# Reshaping a nanobody's interface with a DUF952 domain-containing protein

The target, a DUF952 domain-containing protein: MSASEIYKIINKDEWAAAEAAGVFKGASIDLTDGYIHFSTPAQAPETAALHFTGQEGLLLVSVSTDALGDALKWEASRGGDLFPHLYAPLEMSHVTRVDDLPVGTDGKHLFPAHVAAVGESS

The starting nanobody: EVQLVESGGGLVQAGGSLRLSCVASGITIRDLAMAWYRQPPGNERDWVATIKGERLRYADSVKGRFTVSRDNAKNTLYLQMNSLEPEDTATYYCWDWTNDIWGQGTLVTVSS

Residues are numbered sequentially along each chain, not by an antibody scheme. All structures and effects here were predicted by a structural model and, though plausible, have not been verified by experiment.

The site surrounded target Tyr87. On one side, the nanobody's CDR2 and nearby framework faced the target's charged Asp70, Lys73 and Glu75. On the other, CDR3 met target Lys25, Leu31, Gly34, Tyr35, Ala88 and Pro89. Each round mutated the current lead, initially the starting nanobody, and was judged against it. Mutations were carried forward only where stated.

## CDR2 and its CDR3 neighbors

Round 1 tried R57I, and predicted affinity was essentially unchanged. Binder Arg57 had formed a salt bridge with target Glu75 and rested against Tyr87. Isoleucine gave up the bridge but lay against target Lys73 and Tyr87, suggesting that nonpolar contact could make up for the charge pair.

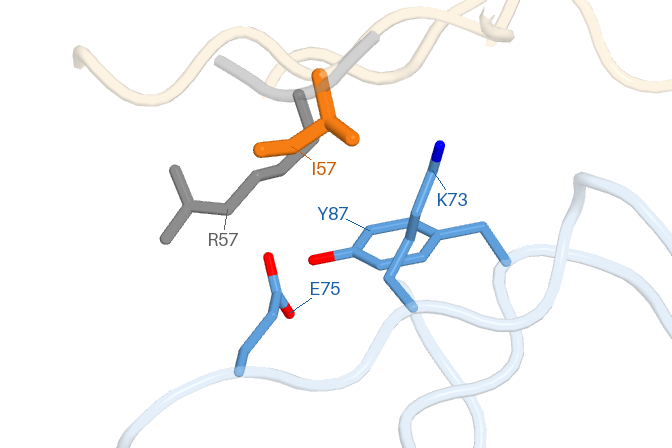
R57I beside target Lys73, Glu75 and Tyr87, with the old side chain gray, the new one orange and target residues blue. Dashes in these pictures mark polar contacts in a single prediction; the description keeps to bonds found in a majority of the models.

In round 2, R55K/T98L was predicted to bind more tightly and became the current lead. Binder position 55 lost its hydrogen bond to the target's Asp33 backbone and its contact with Tyr35, while binder Lys52 gained a bond to the backbone of target Thr32. Leu98 settled against target Leu31, which threonine had only grazed. That hydrophobic pairing may have helped, but neither mutation was tested alone.

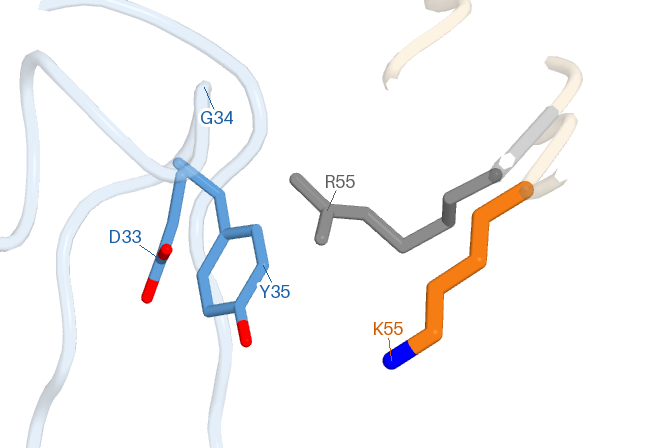
R55K with target Asp33, Gly34 and Tyr35.

R57K/Y58S, in round 3, left predicted affinity about level. Binder Lys57 preserved the salt bridge to target Glu75 and added contact with Lys73, while position 58 lost its backbone hydrogen bond to that target lysine. The changes may have offset each other.

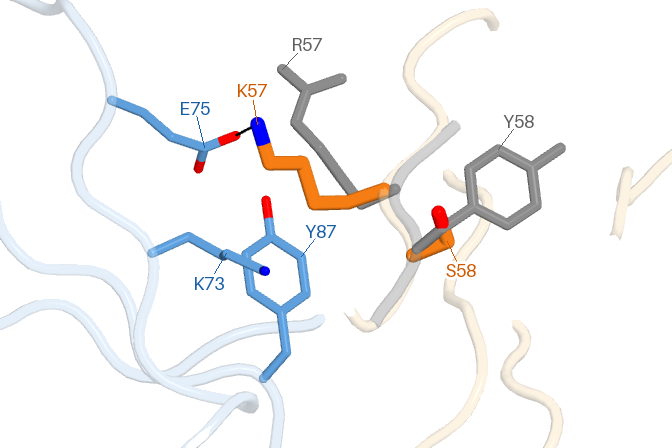
R57K/Y58S with target Lys73, Glu75 and Tyr87.

Round 4 introduced R57I/W95F, which was expected to enhance affinity and was kept. Binder Ile57 again traded the salt bridge for nonpolar contact, and the smaller Phe95 drew back from target Pro89. Binder Trp97 switched its hydrogen bond from the backbone of target Lys25 to that of Gly34. Since R57I had been neutral earlier, the smaller ring may have helped by letting Trp97 resettle, but the background differed and W95F was never isolated.

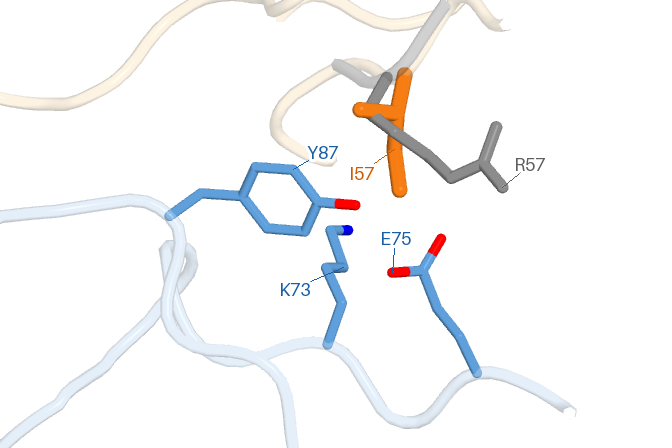
R57I with target Lys73, Glu75 and Tyr87.

With K55N/L98F in round 5, predicted affinity fell sharply. In the current lead, Lys55 had come to form a salt bridge with target Glu75 and a hydrogen bond with Tyr87, and the shorter, neutral asparagine made neither. Binder Phe98 still met target Leu31, but Trp97 no longer did. Either lost polar contacts or crowding in CDR3 could have been responsible.

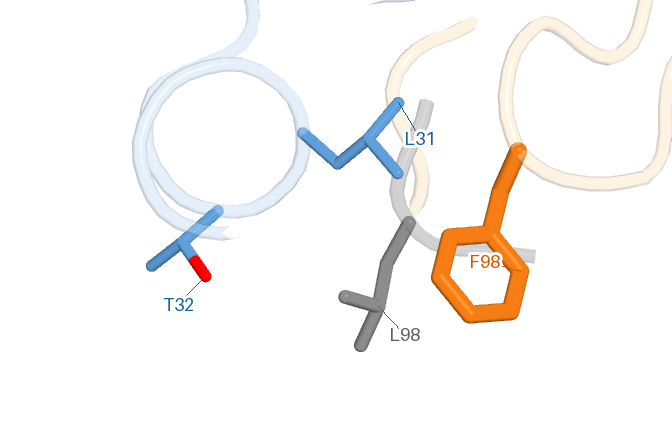
L98F with target Leu31 and Thr32.

Round 6, I57M, made little difference to predicted affinity. The flexible methionine reached target Glu75 as well as Lys73 and Tyr87, while binder Tyr58 lost its backbone hydrogen bond to target Lys73. Position 57 seemed to accept several side chains with a substantial aliphatic portion.

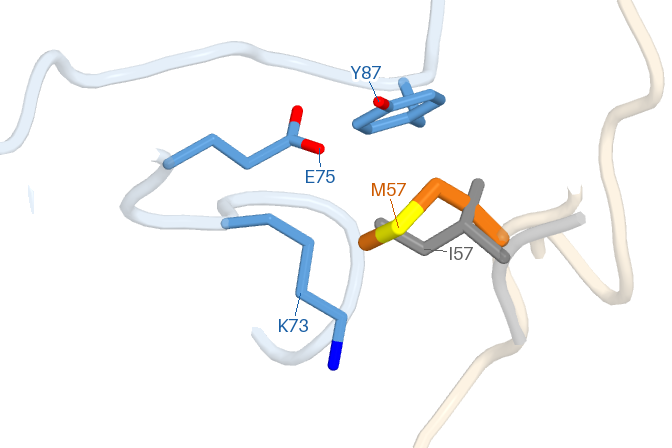
I57M with target Lys73, Glu75 and Tyr87.

## CDR3 and the surface around target Tyr87

Round 7 tested D100F. Predicted affinity rose, and the mutation joined the current lead. Binder Asp100 had formed a salt bridge with target Lys25. Phenylalanine stayed against that lysine and also reached target Pro89, as did binder Trp97, although Leu98 eased away from target Leu31. Covering the proline ring and the lysine's hydrocarbon stem was probably worth more than a charge pair that had to compete with water.

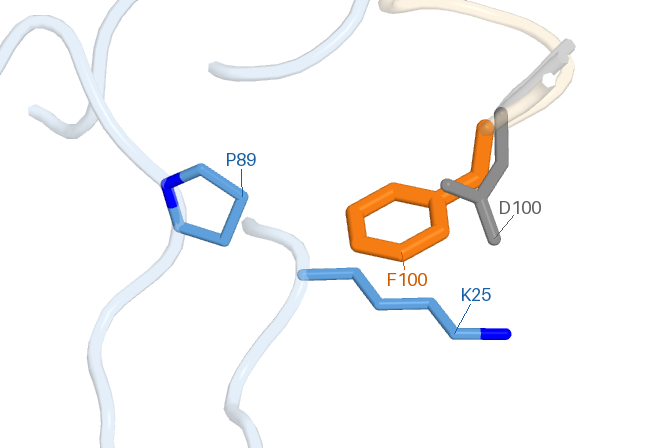
D100F with target Lys25 and Pro89.

In round 8, T50K/F100E was predicted to bind far more weakly. Binder Thr50 had sat against target Tyr87, and Phe100 against target Lys25 and Pro89. The mutant could not be placed reliably, so its contacts offered no explanation. A long, charged lysine may have fitted poorly in threonine's place, and the ring at position 100 was gone too.

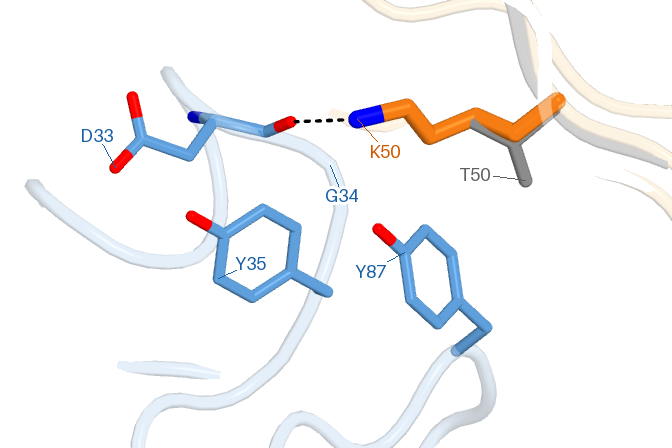
T50K with target Asp33, Gly34, Tyr35 and Tyr87.

W97Y, in round 9, was expected to reduce affinity greatly. Binder Trp97 had touched target Leu31, Gly34, Tyr35, Ile36, Tyr87, Ala88 and Pro89. Tyrosine hydrogen-bonded to the backbones of target Gly34 and Tyr87 but nestled only against Gly34, and contacts made by binder Tyr37, Lys52 and Ala59 also disappeared. This single mutation suggested that an added hydrogen bond could not replace the broad surface of the indole ring.

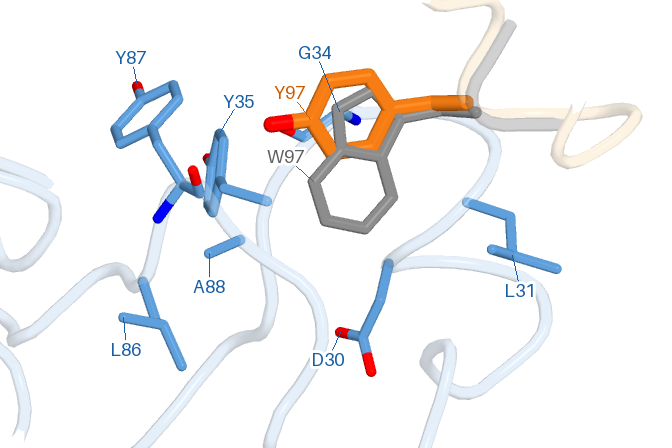
W97Y with target Leu31, Gly34, Tyr35, Tyr87 and Ala88.

Round 10 combined I57H/F100E, and predicted affinity fell steeply. Binder His57 hydrogen-bonded to target Glu75 and Tyr87, while Lys55 lost its bonds to those same partners. Glu100 restored a salt bridge with target Lys25 and touched Leu31, but left Pro89. The new polar contacts apparently came at the expense of more useful ones.

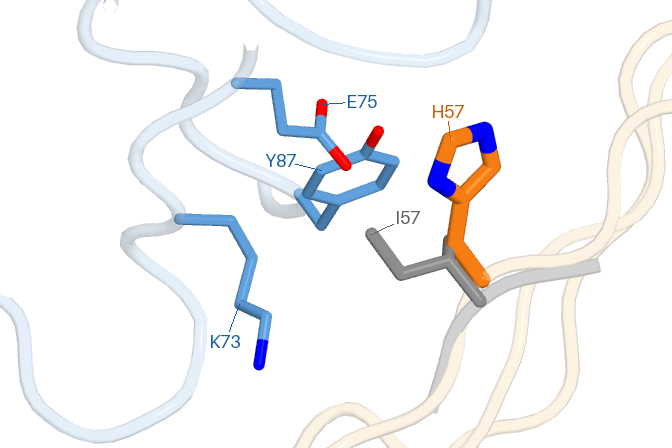
I57H with target Lys73, Glu75 and Tyr87.

The round 11 variant, W97F/F100L, was predicted to bind much more weakly. Lacking the indole nitrogen, binder Phe97 could not donate the hydrogen bond to target Gly34, and its contacts shrank to Leu31 and Gly34. Leu100 retained target Lys25 but missed Pro89. Hydrophobic character alone seemed insufficient for this pair.

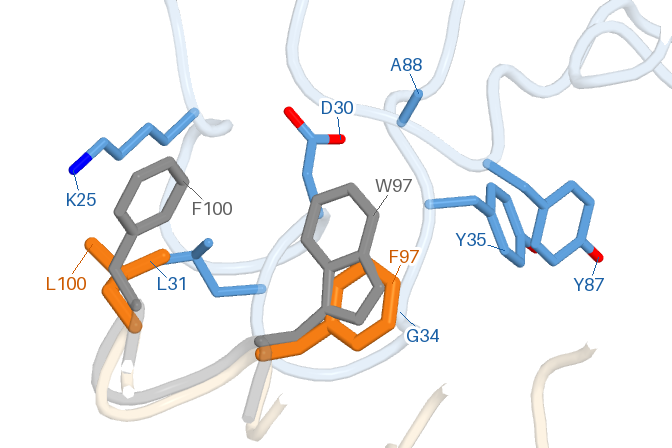
W97F/F100L with target Lys25, Leu31, Gly34, Tyr35 and Tyr87.

Round 12 brought A33S/F95I and a large fall in predicted affinity. Binder Ala33 had only skimmed the target from Leu31 to Gly34, and Phe95 had only brushed target Pro89. Their replacements touched even less. Binder Trp97, however, lost its hydrogen bond to target Gly34 and its contact with Ile36, so one or both positions may have served to support the tryptophan.

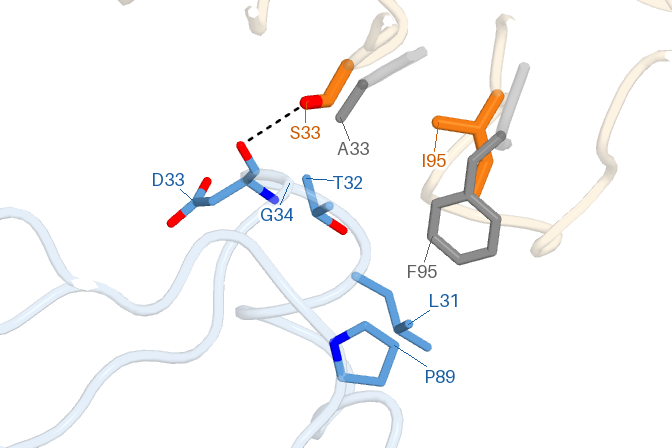
A33S/F95I with target Leu31, Thr32, Asp33, Gly34 and Pro89.

In round 13, W97F/F100Q was expected to reduce affinity substantially. Binder Phe97 met only target Gly34, and Gln100 only target Lys25. Binder Lys52 and Leu98 gained contacts, but Tyr37, Trp47 and Ala59 lost some. As in round 9, replacing the tryptophan may have unsettled the wider interface.

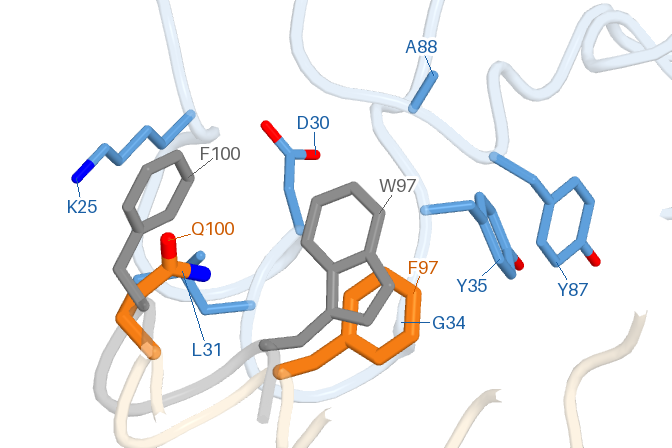
W97F/F100Q with target Lys25, Leu31, Gly34, Tyr35 and Tyr87.

F95R/F100M followed in round 14, and predicted affinity dropped markedly. Binder Arg95, like phenylalanine, scarcely reached target Pro89. Met100 kept target Lys25, but neither it nor Trp97 now covered the proline. That loss, or a new charge beside a nonpolar patch, could explain the result.

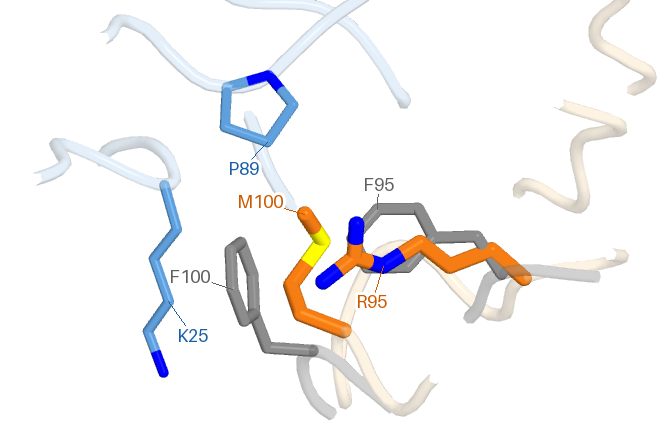
F95R/F100M with target Lys25 and Pro89.

## The flanks near target Asp70, Thr32 and Pro89

Round 15 tried A59V/F100Y, with no appreciable change in predicted affinity. Binder Tyr100 met target Lys25 and Pro89 as phenylalanine had, consistent with an aromatic ring suiting this spot. Val59 maintained alanine's contact with target Asp70. Binder Trp47 and Asp60 lost theirs, including a backbone hydrogen bond, but relief of the repulsion between the aspartates may have compensated.

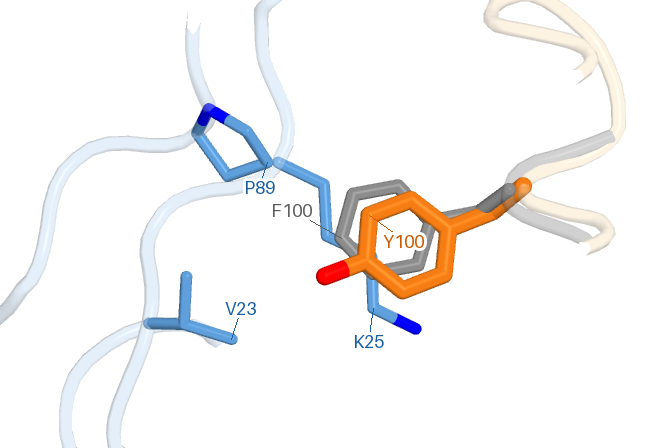
F100Y with target Val23, Lys25 and Pro89.

In round 16, K52F/K55R was predicted to bind far more weakly. Binder Arg55 preserved lysine's bonds to target Glu75 and Tyr87. Phe52 lost the hydrogen bond to the backbone of target Thr32 and lay against the acidic Asp33, plausibly a poor match for a nonpolar ring. Binder Asp60 and Ser61 also lost backbone hydrogen bonds to target Asp70, a shift that either mutation could have caused.

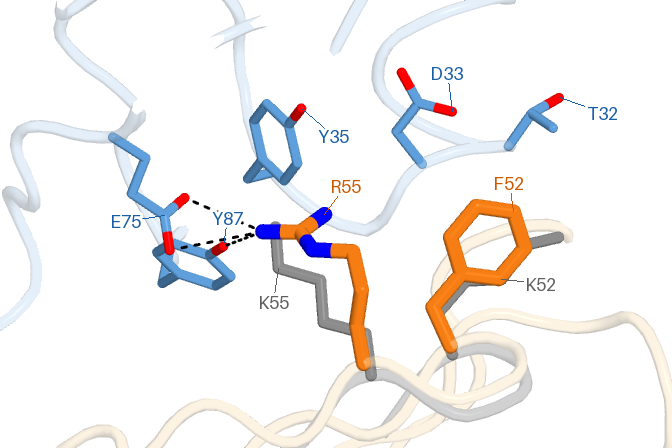
K52F/K55R with target Thr32, Asp33, Tyr35, Glu75 and Tyr87.

Round 17 tested F95Y/L98I, which was expected to reduce affinity. Binder Tyr95 remained at the fringe of target Pro89, while Ile98 made firmer contact with target Leu31. Binder Phe100 exchanged target Pro89 for Leu31, again suggesting that covering the proline mattered.

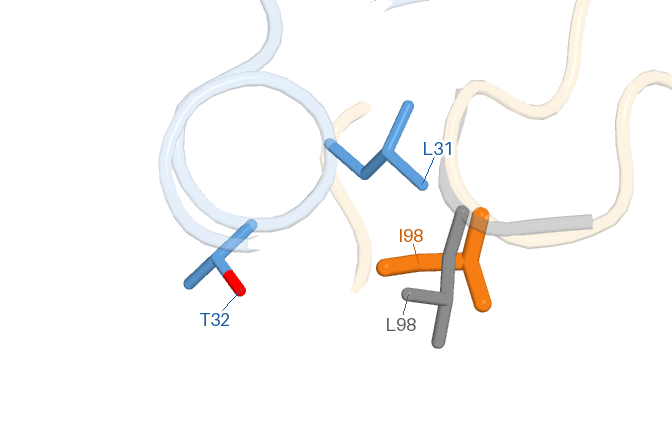
L98I with target Leu31 and Thr32.

## The whole interface

The best design was the lead established in round 7. It carried R55K/R57I/W95F/T98L/D100F and was predicted to bind far more tightly than the starting nanobody, with a confidently modelled interface.

Its sequence: EVQLVESGGGLVQAGGSLRLSCVASGITIRDLAMAWYRQPPGNERDWVATIKGEKLIYADSVKGRFTVSRDNAKNTLYLQMNSLEPEDTATYYCFDWLNFIWGQGTLVTVSS

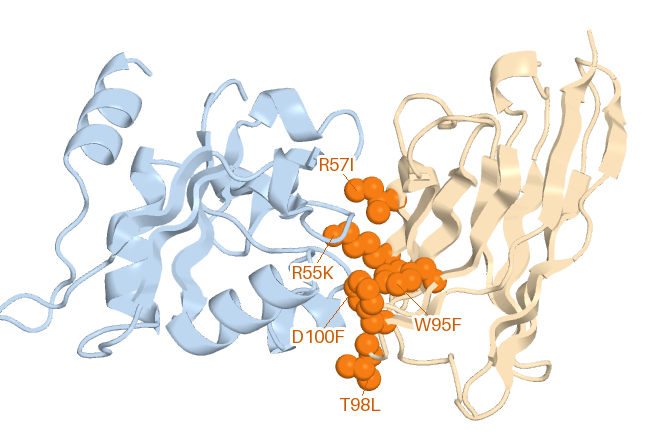
The whole complex, with the target pale blue, the binder pale orange and side chains that differ from the start as orange spheres.

The predictions favored a binder built around Trp97, spanning the target surface from Leu31 to Pro89 and hydrogen-bonding to the Gly34 backbone. Beside it, they favored phenylalanine or tyrosine at position 100 to cover target Lys25 and Pro89, with Phe95 and Leu98 as likely supports. In CDR2, they favored Lys52 reaching the backbone of target Thr32 and Lys55 pairing with target Glu75, while position 57 accepted isoleucine or methionine. Framework Tyr37, Trp47, Asp60 and Ser61 also contacted the target but were never varied.

The clearest change to avoid was replacing Trp97 with a smaller aromatic. On the less direct evidence of paired mutations, the predictions also disfavored removing the ring at position 100, replacing Phe95, and placing lysine at 50, phenylalanine at 52, asparagine at 55 or histidine at 57.